The target was a cytosolic fatty-acid binding proteins domain-containing protein from Bagridae.

Target sequence: MDAFIGTWKIIKKVNLDEYLKAIGIDEVSNDVKLTETVSKEGDYVVWKIMNSHHARDMNFILDKVFYDGTLQGRQCFSTINLNGNQLVQVRKWGRNESTIIREVKGNNMIMTLKFGDVEAQRIYEKV

Starting minibinder sequence: SVEADAYDIGAQVADLLDEYNAGKLTPEQFFQKVKDILDDYVAQGKPREDIRTVGELVLQMLRQFAPAVADMLEVWLKKLFGQ

Folding the sequences together gives this model.
């Protein structure tokens, strides 16, 4: 968990537009200023997600389901598990499920986003 | 599993929230329907920790979208766990 603590700035996207379309986001935008800040307060992980227009938080305890906001008006719920060096998130809304895997490799955080047959990545650099 | 139960109950409450936002439910009617769902869950004989997990998940969602109903639910949950 400690490897994820800090502030991360997006530096590369791979196939992200296809992932967004697959999960029902029709708006195509570049996340040029996407920043994520991770801290821990006791058992709670505070994960702040910010871009130039919006900010949201995930506040969670590992292995415990939490409310993960809305997706195009649909309510999302998530569980995040630490599996070795990977944070594995399962995000659900209705009958849909997406897997989001985060791993720190050196000064980079690699986020892999999976939905159905679609796989995308966001690559971050530690600030 | 408690994760599957939480997702299922969360989805049911989300459907009720849509009715509430459409003006089809008063806050009291919405609360009673949520309470009925949780009462049924309790009646299944689930572990108390699982009931707490599901109740807290529902409370998290309702605080954003129906704070008056969230207040009613919090009072009920505190009574359920002897507080």
């Amino acid at each position: 968990m400690d490897a994820f603590i800090g502030t991360w700035k997006i530096i590369k996207k791979v196939n992200l537009d296809e992932y967004l379309k697959a999960i029902g986001i029709d708006e195509v935008s570049n996340d040029v200023k996407l920043t994520e800040t991770v801290s821990k307060e006791g058992d709670y992980v505070v994960w702040k997600i910010m871009n130039s227009h919006h900010a949201r938080d995930m506040n969670f305890i590992l292995d415990k389901v939490f409310y993960d906001g809305t997706l195009q008006g649909r309510q999302c719920f998530s569980t995040i598990n630490l599996n070795g060096n990977q944070l594995v998130q399962v995000r659900k809304w209705g009958r849909n499920e997406s897997t989001i895997i985060r791993e720190v490799k050196g000064n980079n955080m690699i986020m892999t986003l999976k939905f159905g047959d679609v796989e995308a990545q966001r690559i971050y650099e530690k600030v | 599993s408690v994760e599957a139960d939480a997702y299922d109950i969360g989805a049911q409450v989300a459907d009720l929230l849509d009715e509430y936002n459409a003006g089809k439910l008063t806050p009291e009617q919405f609360f009673q329907k949520v309470k009925d769902i949780l009462d049924d869950y309790v009646a299944q004989g689930k572990p108390r920790e699982d009931i707490r997990t599901v109740g807290e998940l529902v409370l998290q969602m309702l605080r954003q979208f129906a704070p008056a109903v969230a207040d009613m639910l919090e009072v009920w949950l505190k009574k359920l766990f002897g507080q």

All structures and binding effects described here were predicted by computer, and none was measured in a laboratory.

The first mutant changed the binder's glutamate 3 to valine, in helix 1, where the glutamate only grazed target Asp63 and Thr79. The score was essentially unchanged, and the starting design remained the current lead. Val3 rested against target Thr79, but this small nonpolar contact apparently added little in that setting.

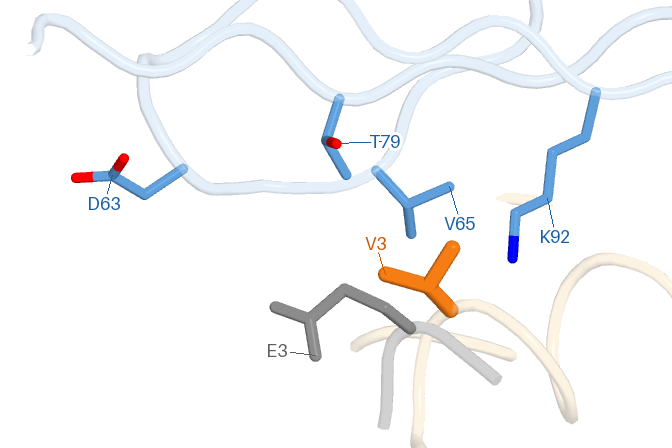
Glutamate 3 to valine, with the old side chain in gray, the new one in orange, and target Asp63, Val65, Thr79 and Lys92 in blue. Dashes in these pictures mark polar contacts in a single prediction; a bond that most other predictions lack is treated as absent in the text.

In helix 3, the replacement of phenylalanine 65 to lysine removed a binder ring that lay against target Thr70 and Gln75. The modelled interaction got much stronger, and this mutant became the current lead. Lys65 formed a hydrogen bond to Thr70, while binder Glu3 and Leu17 gained contacts with target Val65 and Gln75, respectively. Threonine and glutamine are polar, so a flexible side chain ending in an amino group probably suited this patch better than an aromatic ring.

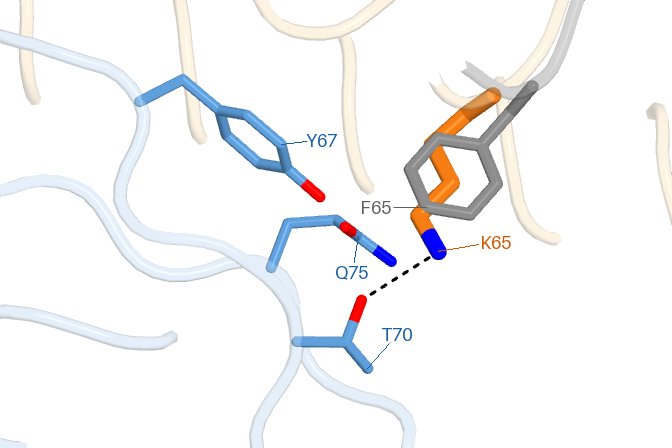
Phenylalanine 65 to lysine, beside target Tyr67, Thr70 and Gln75.

Next came glycine 10 to alanine, at a point where the binder's helix 1 just brushed target Phe77. This mutant was far inferior by the score. The added methyl group pressed against Phe77, and binder Glu3 lost its contact with target Val65. Glycine, which has no side chain, may have let the helix approach the target more closely. A new contact at one position can come at the expense of the fit elsewhere.

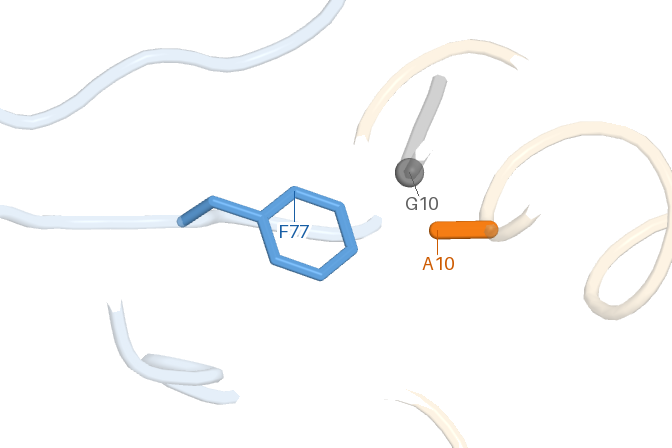
Glycine 10 to alanine, next to target Phe77.

Changing the binder's lysine 65 to serine shortened the side chain that hydrogen-bonded to target Thr70. The replacement was computed to be highly unfavorable, and the binder could no longer be placed reliably on the target. Serine can also form hydrogen bonds, so the likely problem was reach, although there was no trustworthy structure in which to check this.

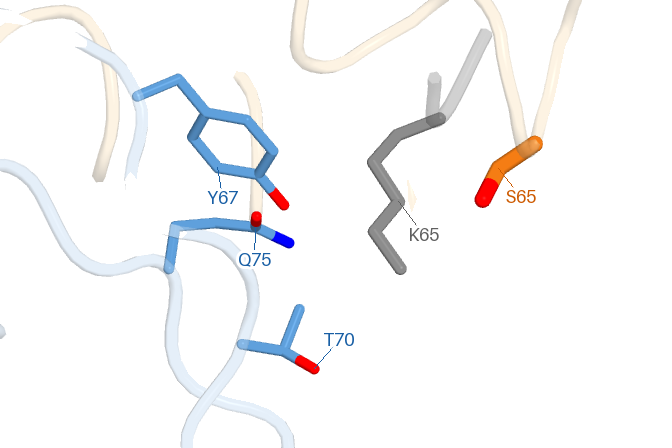
Lysine 65 to serine, shown with target Tyr67, Thr70 and Gln75.

Another mutant took tyrosine 7 to phenylalanine in helix 1. The binder's tyrosine lay among target Val65, Phe77, Ser78 and Lys92, and it hydrogen-bonded to the Thr79 side chain and to the backbone of Thr79 and Val90. The modelled interaction got much weaker, and no dependable complex emerged. Phenylalanine differs from tyrosine only in lacking the hydroxyl, which suggested that this group's hydrogen bonds helped anchor the binder on the target's strands.

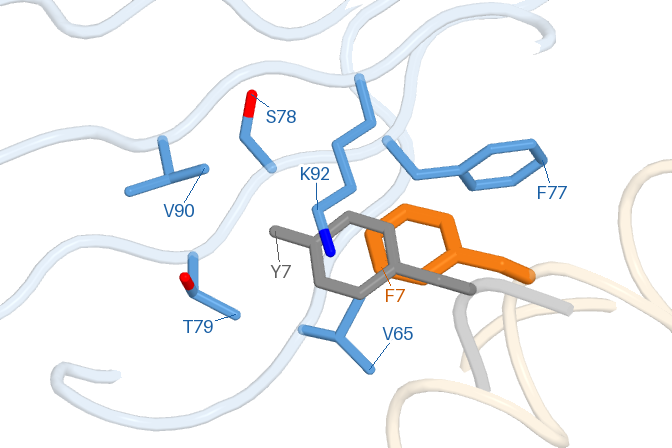
Tyrosine 7 to phenylalanine, among target Val65, Phe77, Ser78, Thr79, Val90 and Lys92.

The replacement of leucine 57 to phenylalanine involved a helix 3 residue nestled against target Val65, Phe66, Tyr67 and Phe77. By the score, the mutant was far inferior to the current lead, and its position on the target was uncertain. Both side chains are hydrophobic, so shape was the probable cause: a larger, rigid ring may not have fitted the space that held a branched leucine.

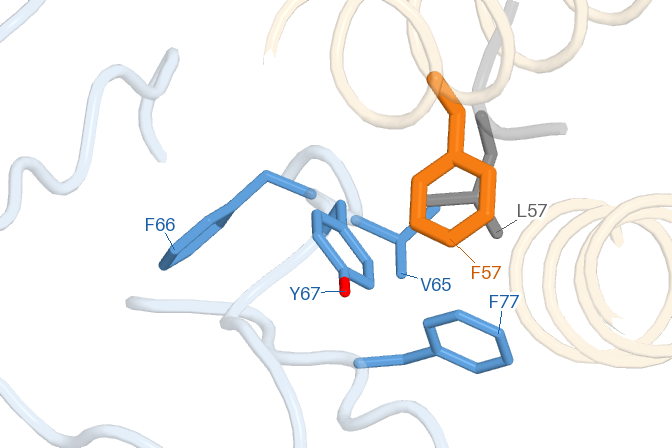
Leucine 57 to phenylalanine, with target Val65, Phe66, Tyr67 and Phe77.

Tyrosine 7 to glutamate put an acid in place of the binder ring that touched target Val65, Phe77, Ser78 and Lys92 and hydrogen-bonded to Thr79 and Val90. This was computed to be strongly unfavorable, with no reliable binding arrangement. Glutamate can accept hydrogen bonds, but it normally cannot donate one and has no ring. Together with the phenylalanine mutant, it implied that the site needed both the aromatic surface and the hydroxyl.

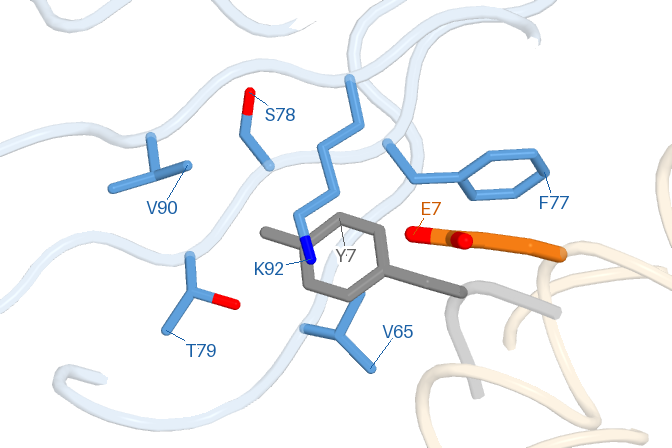
Tyrosine 7 to glutamate, surrounded by target Val65, Phe77, Ser78, Thr79, Val90 and Lys92.

One turn along helix 1, alanine 11 to leucine enlarged a binder residue that made only glancing contact with target Phe77. The mutant was far superior by the score and became the current lead, now carrying both Leu11 and Lys65. The leucine settled against target Phe77, Lys92 and Trp93, while binder Tyr7 and Gln60 gained packing against target Thr79 and Tyr67, respectively. Leucine probably covered nonpolar surface that alanine could not reach. The target's lysine could contribute to such a surface, because its charged tip sits on a long hydrocarbon stem.

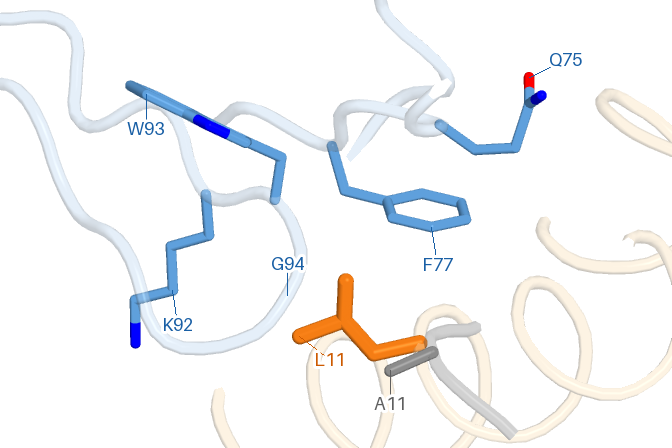
Alanine 11 to leucine, near target Gln75, Phe77, Lys92, Trp93 and Gly94.

On this background, glycine 10 to isoleucine introduced a branched side chain where the binder skimmed target Phe77. The modelled interaction became far weaker, and the prediction gave no credible placement. As with alanine, the likeliest reading was that Phe77 left too little room for a side chain. Neighboring positions 10 and 11 thus responded in opposite ways to added bulk, though both lay near the same ring.

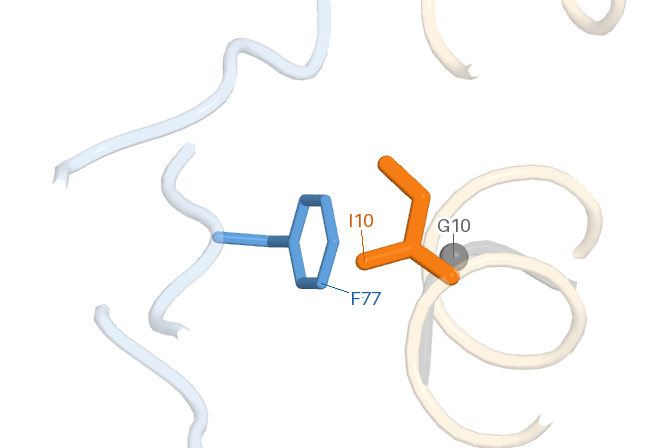
Glycine 10 to isoleucine beside target Phe77, with the mutant laid onto the earlier design's pose.

Glutamate 3 to valine was then tried in the current lead, where the binder's glutamate touched target Val65 and Thr79 and hydrogen-bonded to the latter. The replacement was computed to be favorable, and Val3 joined Leu11 and Lys65 in the current lead. Valine kept only the contact with Val65, so the contacts alone did not explain the gain. Possibly the intervening replacements had settled position 3 against Val65, where a nonpolar group was a better partner than a charge. The same replacement had been neutral in the starting design, so its effect depended on the rest of the binder.

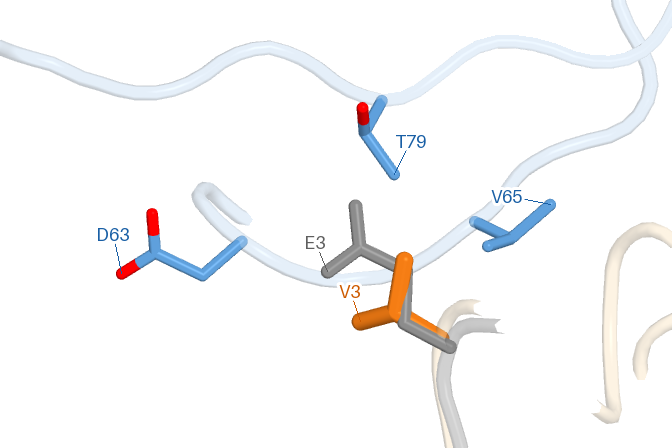
Glutamate 3 to valine, alongside target Asp63, Val65 and Thr79.

In helix 3, glutamine 60 to tyrosine altered a binder residue that leaned on target Tyr67 and hydrogen-bonded to its backbone. The result was greatly inferior by the score, and the complex could not be modelled with confidence. A bulky ring presumably could not present a polar group to that backbone as the glutamine's amide had.

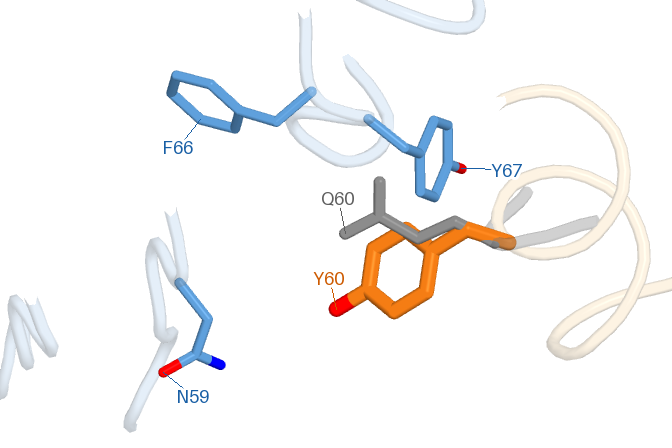
Glutamine 60 to tyrosine, superimposed on the earlier design's pose, with target Asn59, Phe66 and Tyr67.

The next mutant changed leucine 11 to threonine, where the binder met target Phe77, Lys92 and Trp93. The modelled interaction weakened sharply. Thr11 scarcely reached Phe77, and binder Lys65 lost a contact that it had by then formed with target Gln75. Being shorter and more polar, threonine seemed to leave the patch uncovered, much as alanine had.

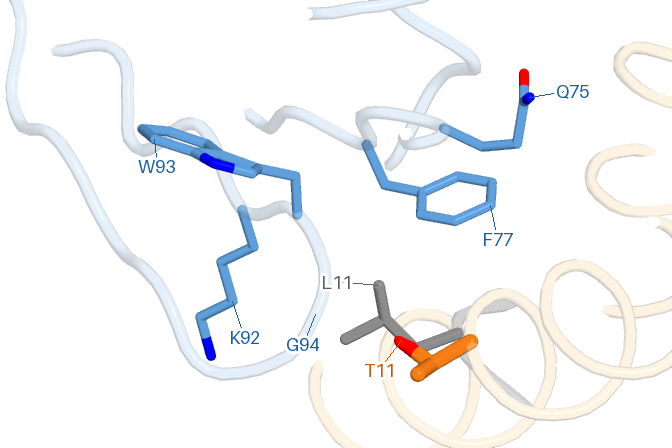
Leucine 11 to threonine, with target Gln75, Phe77, Lys92, Trp93 and Gly94.

Leucine 11 to aspartate placed a negative charge at the same binder position, in place of the side chain lying on target Phe77, Lys92 and Trp93. It was computed to be very unfavorable. Asp11 formed a salt bridge with target Arg74, as did binder Asp15 and Asp18, but the leucine's packing was gone. Charge pairs on a protein surface compete with water, and these apparently could not make up for the lost nonpolar contact.

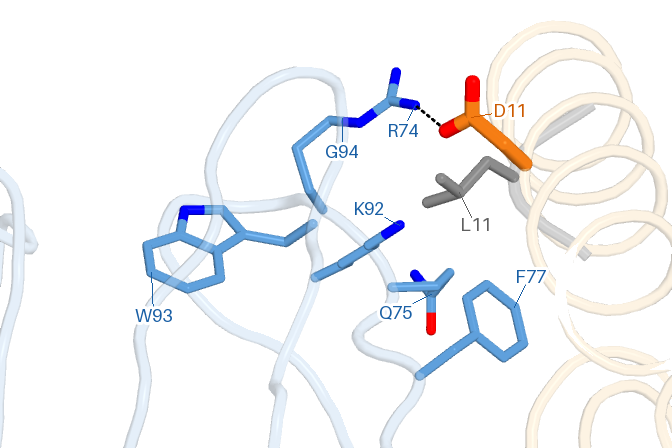
Leucine 11 to aspartate, with target Arg74, Gln75, Phe77, Lys92, Trp93 and Gly94.

Tyrosine 7 to tryptophan enlarged the binder ring that sat against target Val65, Phe77, Ser78, Thr79 and Lys92, with hydrogen bonds to Thr79 and Val90. By the score, this mutant was far inferior. Tryptophan kept most of those neighbors, rested on Val90 and hydrogen-bonded to the Phe77 backbone. However, the tyrosine's hydrogen bonds disappeared, and binder Leu57 lost touch with target Tyr67. The larger ring probably disturbed the fit while offering its hydrogen-bond donor in a less useful place.

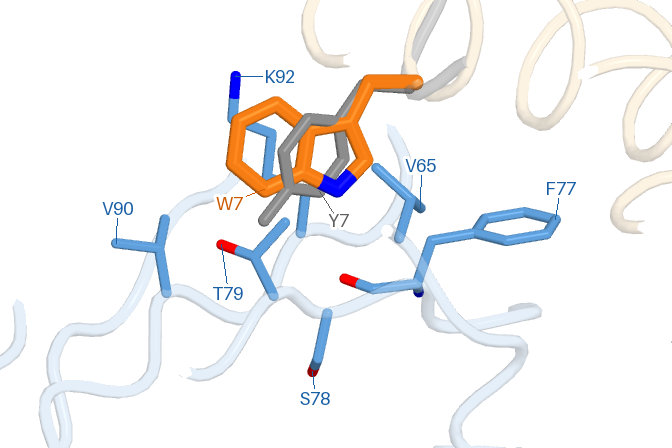
Tyrosine 7 to tryptophan, amid target Val65, Phe77, Ser78, Thr79, Val90 and Lys92.

With leucine 11 to glutamate, a longer acid replaced the binder side chain that covered target Phe77, Lys92 and Trp93. The modelled interaction got weaker, though less drastically than with aspartate or threonine. Glu11 and binder Asp18 formed salt bridges with target Arg74, and Glu11 also touched target Gly94 and hydrogen-bonded to its backbone. Reaching that loop may have partly offset the loss of the leucine's hydrophobic contacts.

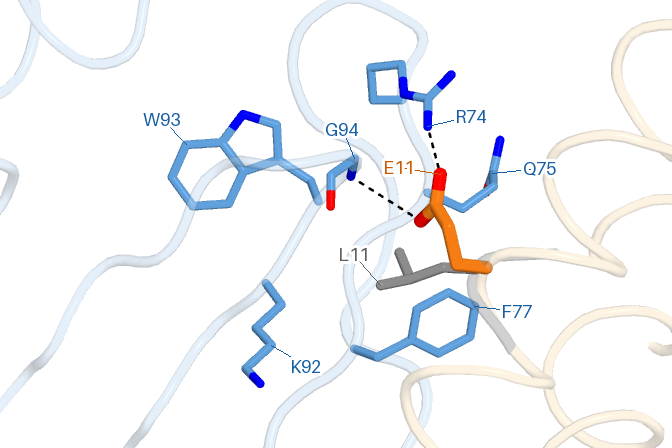
Leucine 11 to glutamate, near target Arg74, Gln75, Phe77, Lys92, Trp93 and Gly94.

Glutamine 60 to isoleucine put a branched hydrocarbon where the binder had packed against target Tyr67 and hydrogen-bonded to its backbone. The replacement was computed to be highly unfavorable and left the binding geometry unresolved. An isoleucine side chain cannot form hydrogen bonds, so this result, like the one for tyrosine, pointed to a need for a well-placed amide.

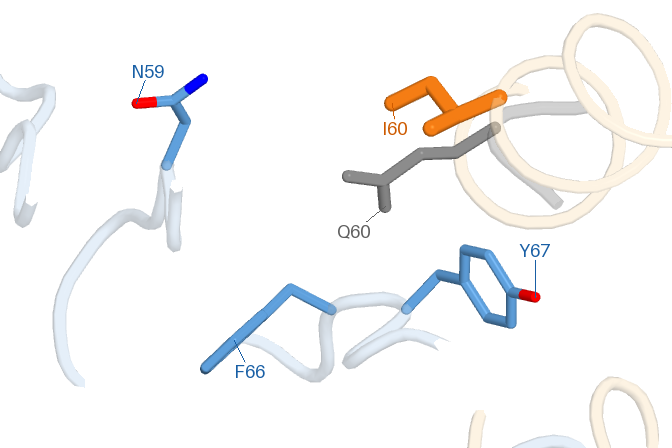
Glutamine 60 to isoleucine, overlaid on the earlier design's pose, with target Asn59, Phe66 and Tyr67.

The best design overall combined glutamate 3 to valine, alanine 11 to leucine and phenylalanine 65 to lysine. It was far superior to the starting design by the score, and its interface was predicted with confidence.

Final minibinder sequence: SVVADAYDIGLQVADLLDEYNAGKLTPEQFFQKVKDILDDYVAQGKPREDIRTVGELVLQMLRQKAPAVADMLEVWLKKLFGQ

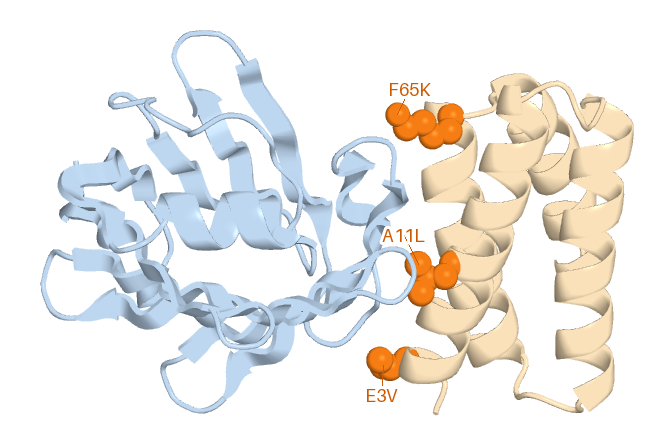
The whole final complex, with the target in pale blue, the binder in pale orange, and the side chains that differ from the start as orange spheres.

The predictions favored a binder that laid helices 1 and 3 across the target's strands around Tyr67, Gln75 and Phe77, and against the loop residue Val65. On helix 1, they favored tyrosine at position 7 for its ring and its hydrogen bonds to target Thr79 and Val90, glycine at position 10 to leave room for Phe77, and leucine at position 11 to cover Phe77, Lys92 and Trp93. A small nonpolar valine at position 3 helped once the other replacements were present.

On helix 3, the predictions favored leucine at position 57 in the hydrophobic patch, glutamine at position 60 to bond with the target's Tyr67 backbone, and a long, flexible lysine at position 65. In the final model that lysine lay against target Gln75 without its earlier hydrogen bond to Thr70, so its reach and polarity may have mattered more than that particular bond. Binder Ala6, Ala14, Leu17, Met61 and Gln64 also lined the interface, but were not varied.

The changes to avoid, according to the predictions, were adding a side chain at position 10, putting larger rings at positions 7, 57 or 60, removing the hydrogen-bonding groups of Tyr7 or Gln60, shortening Lys65, and trading the nonpolar packing of Leu11 for a polar or acidic side chain, even one that formed a salt bridge.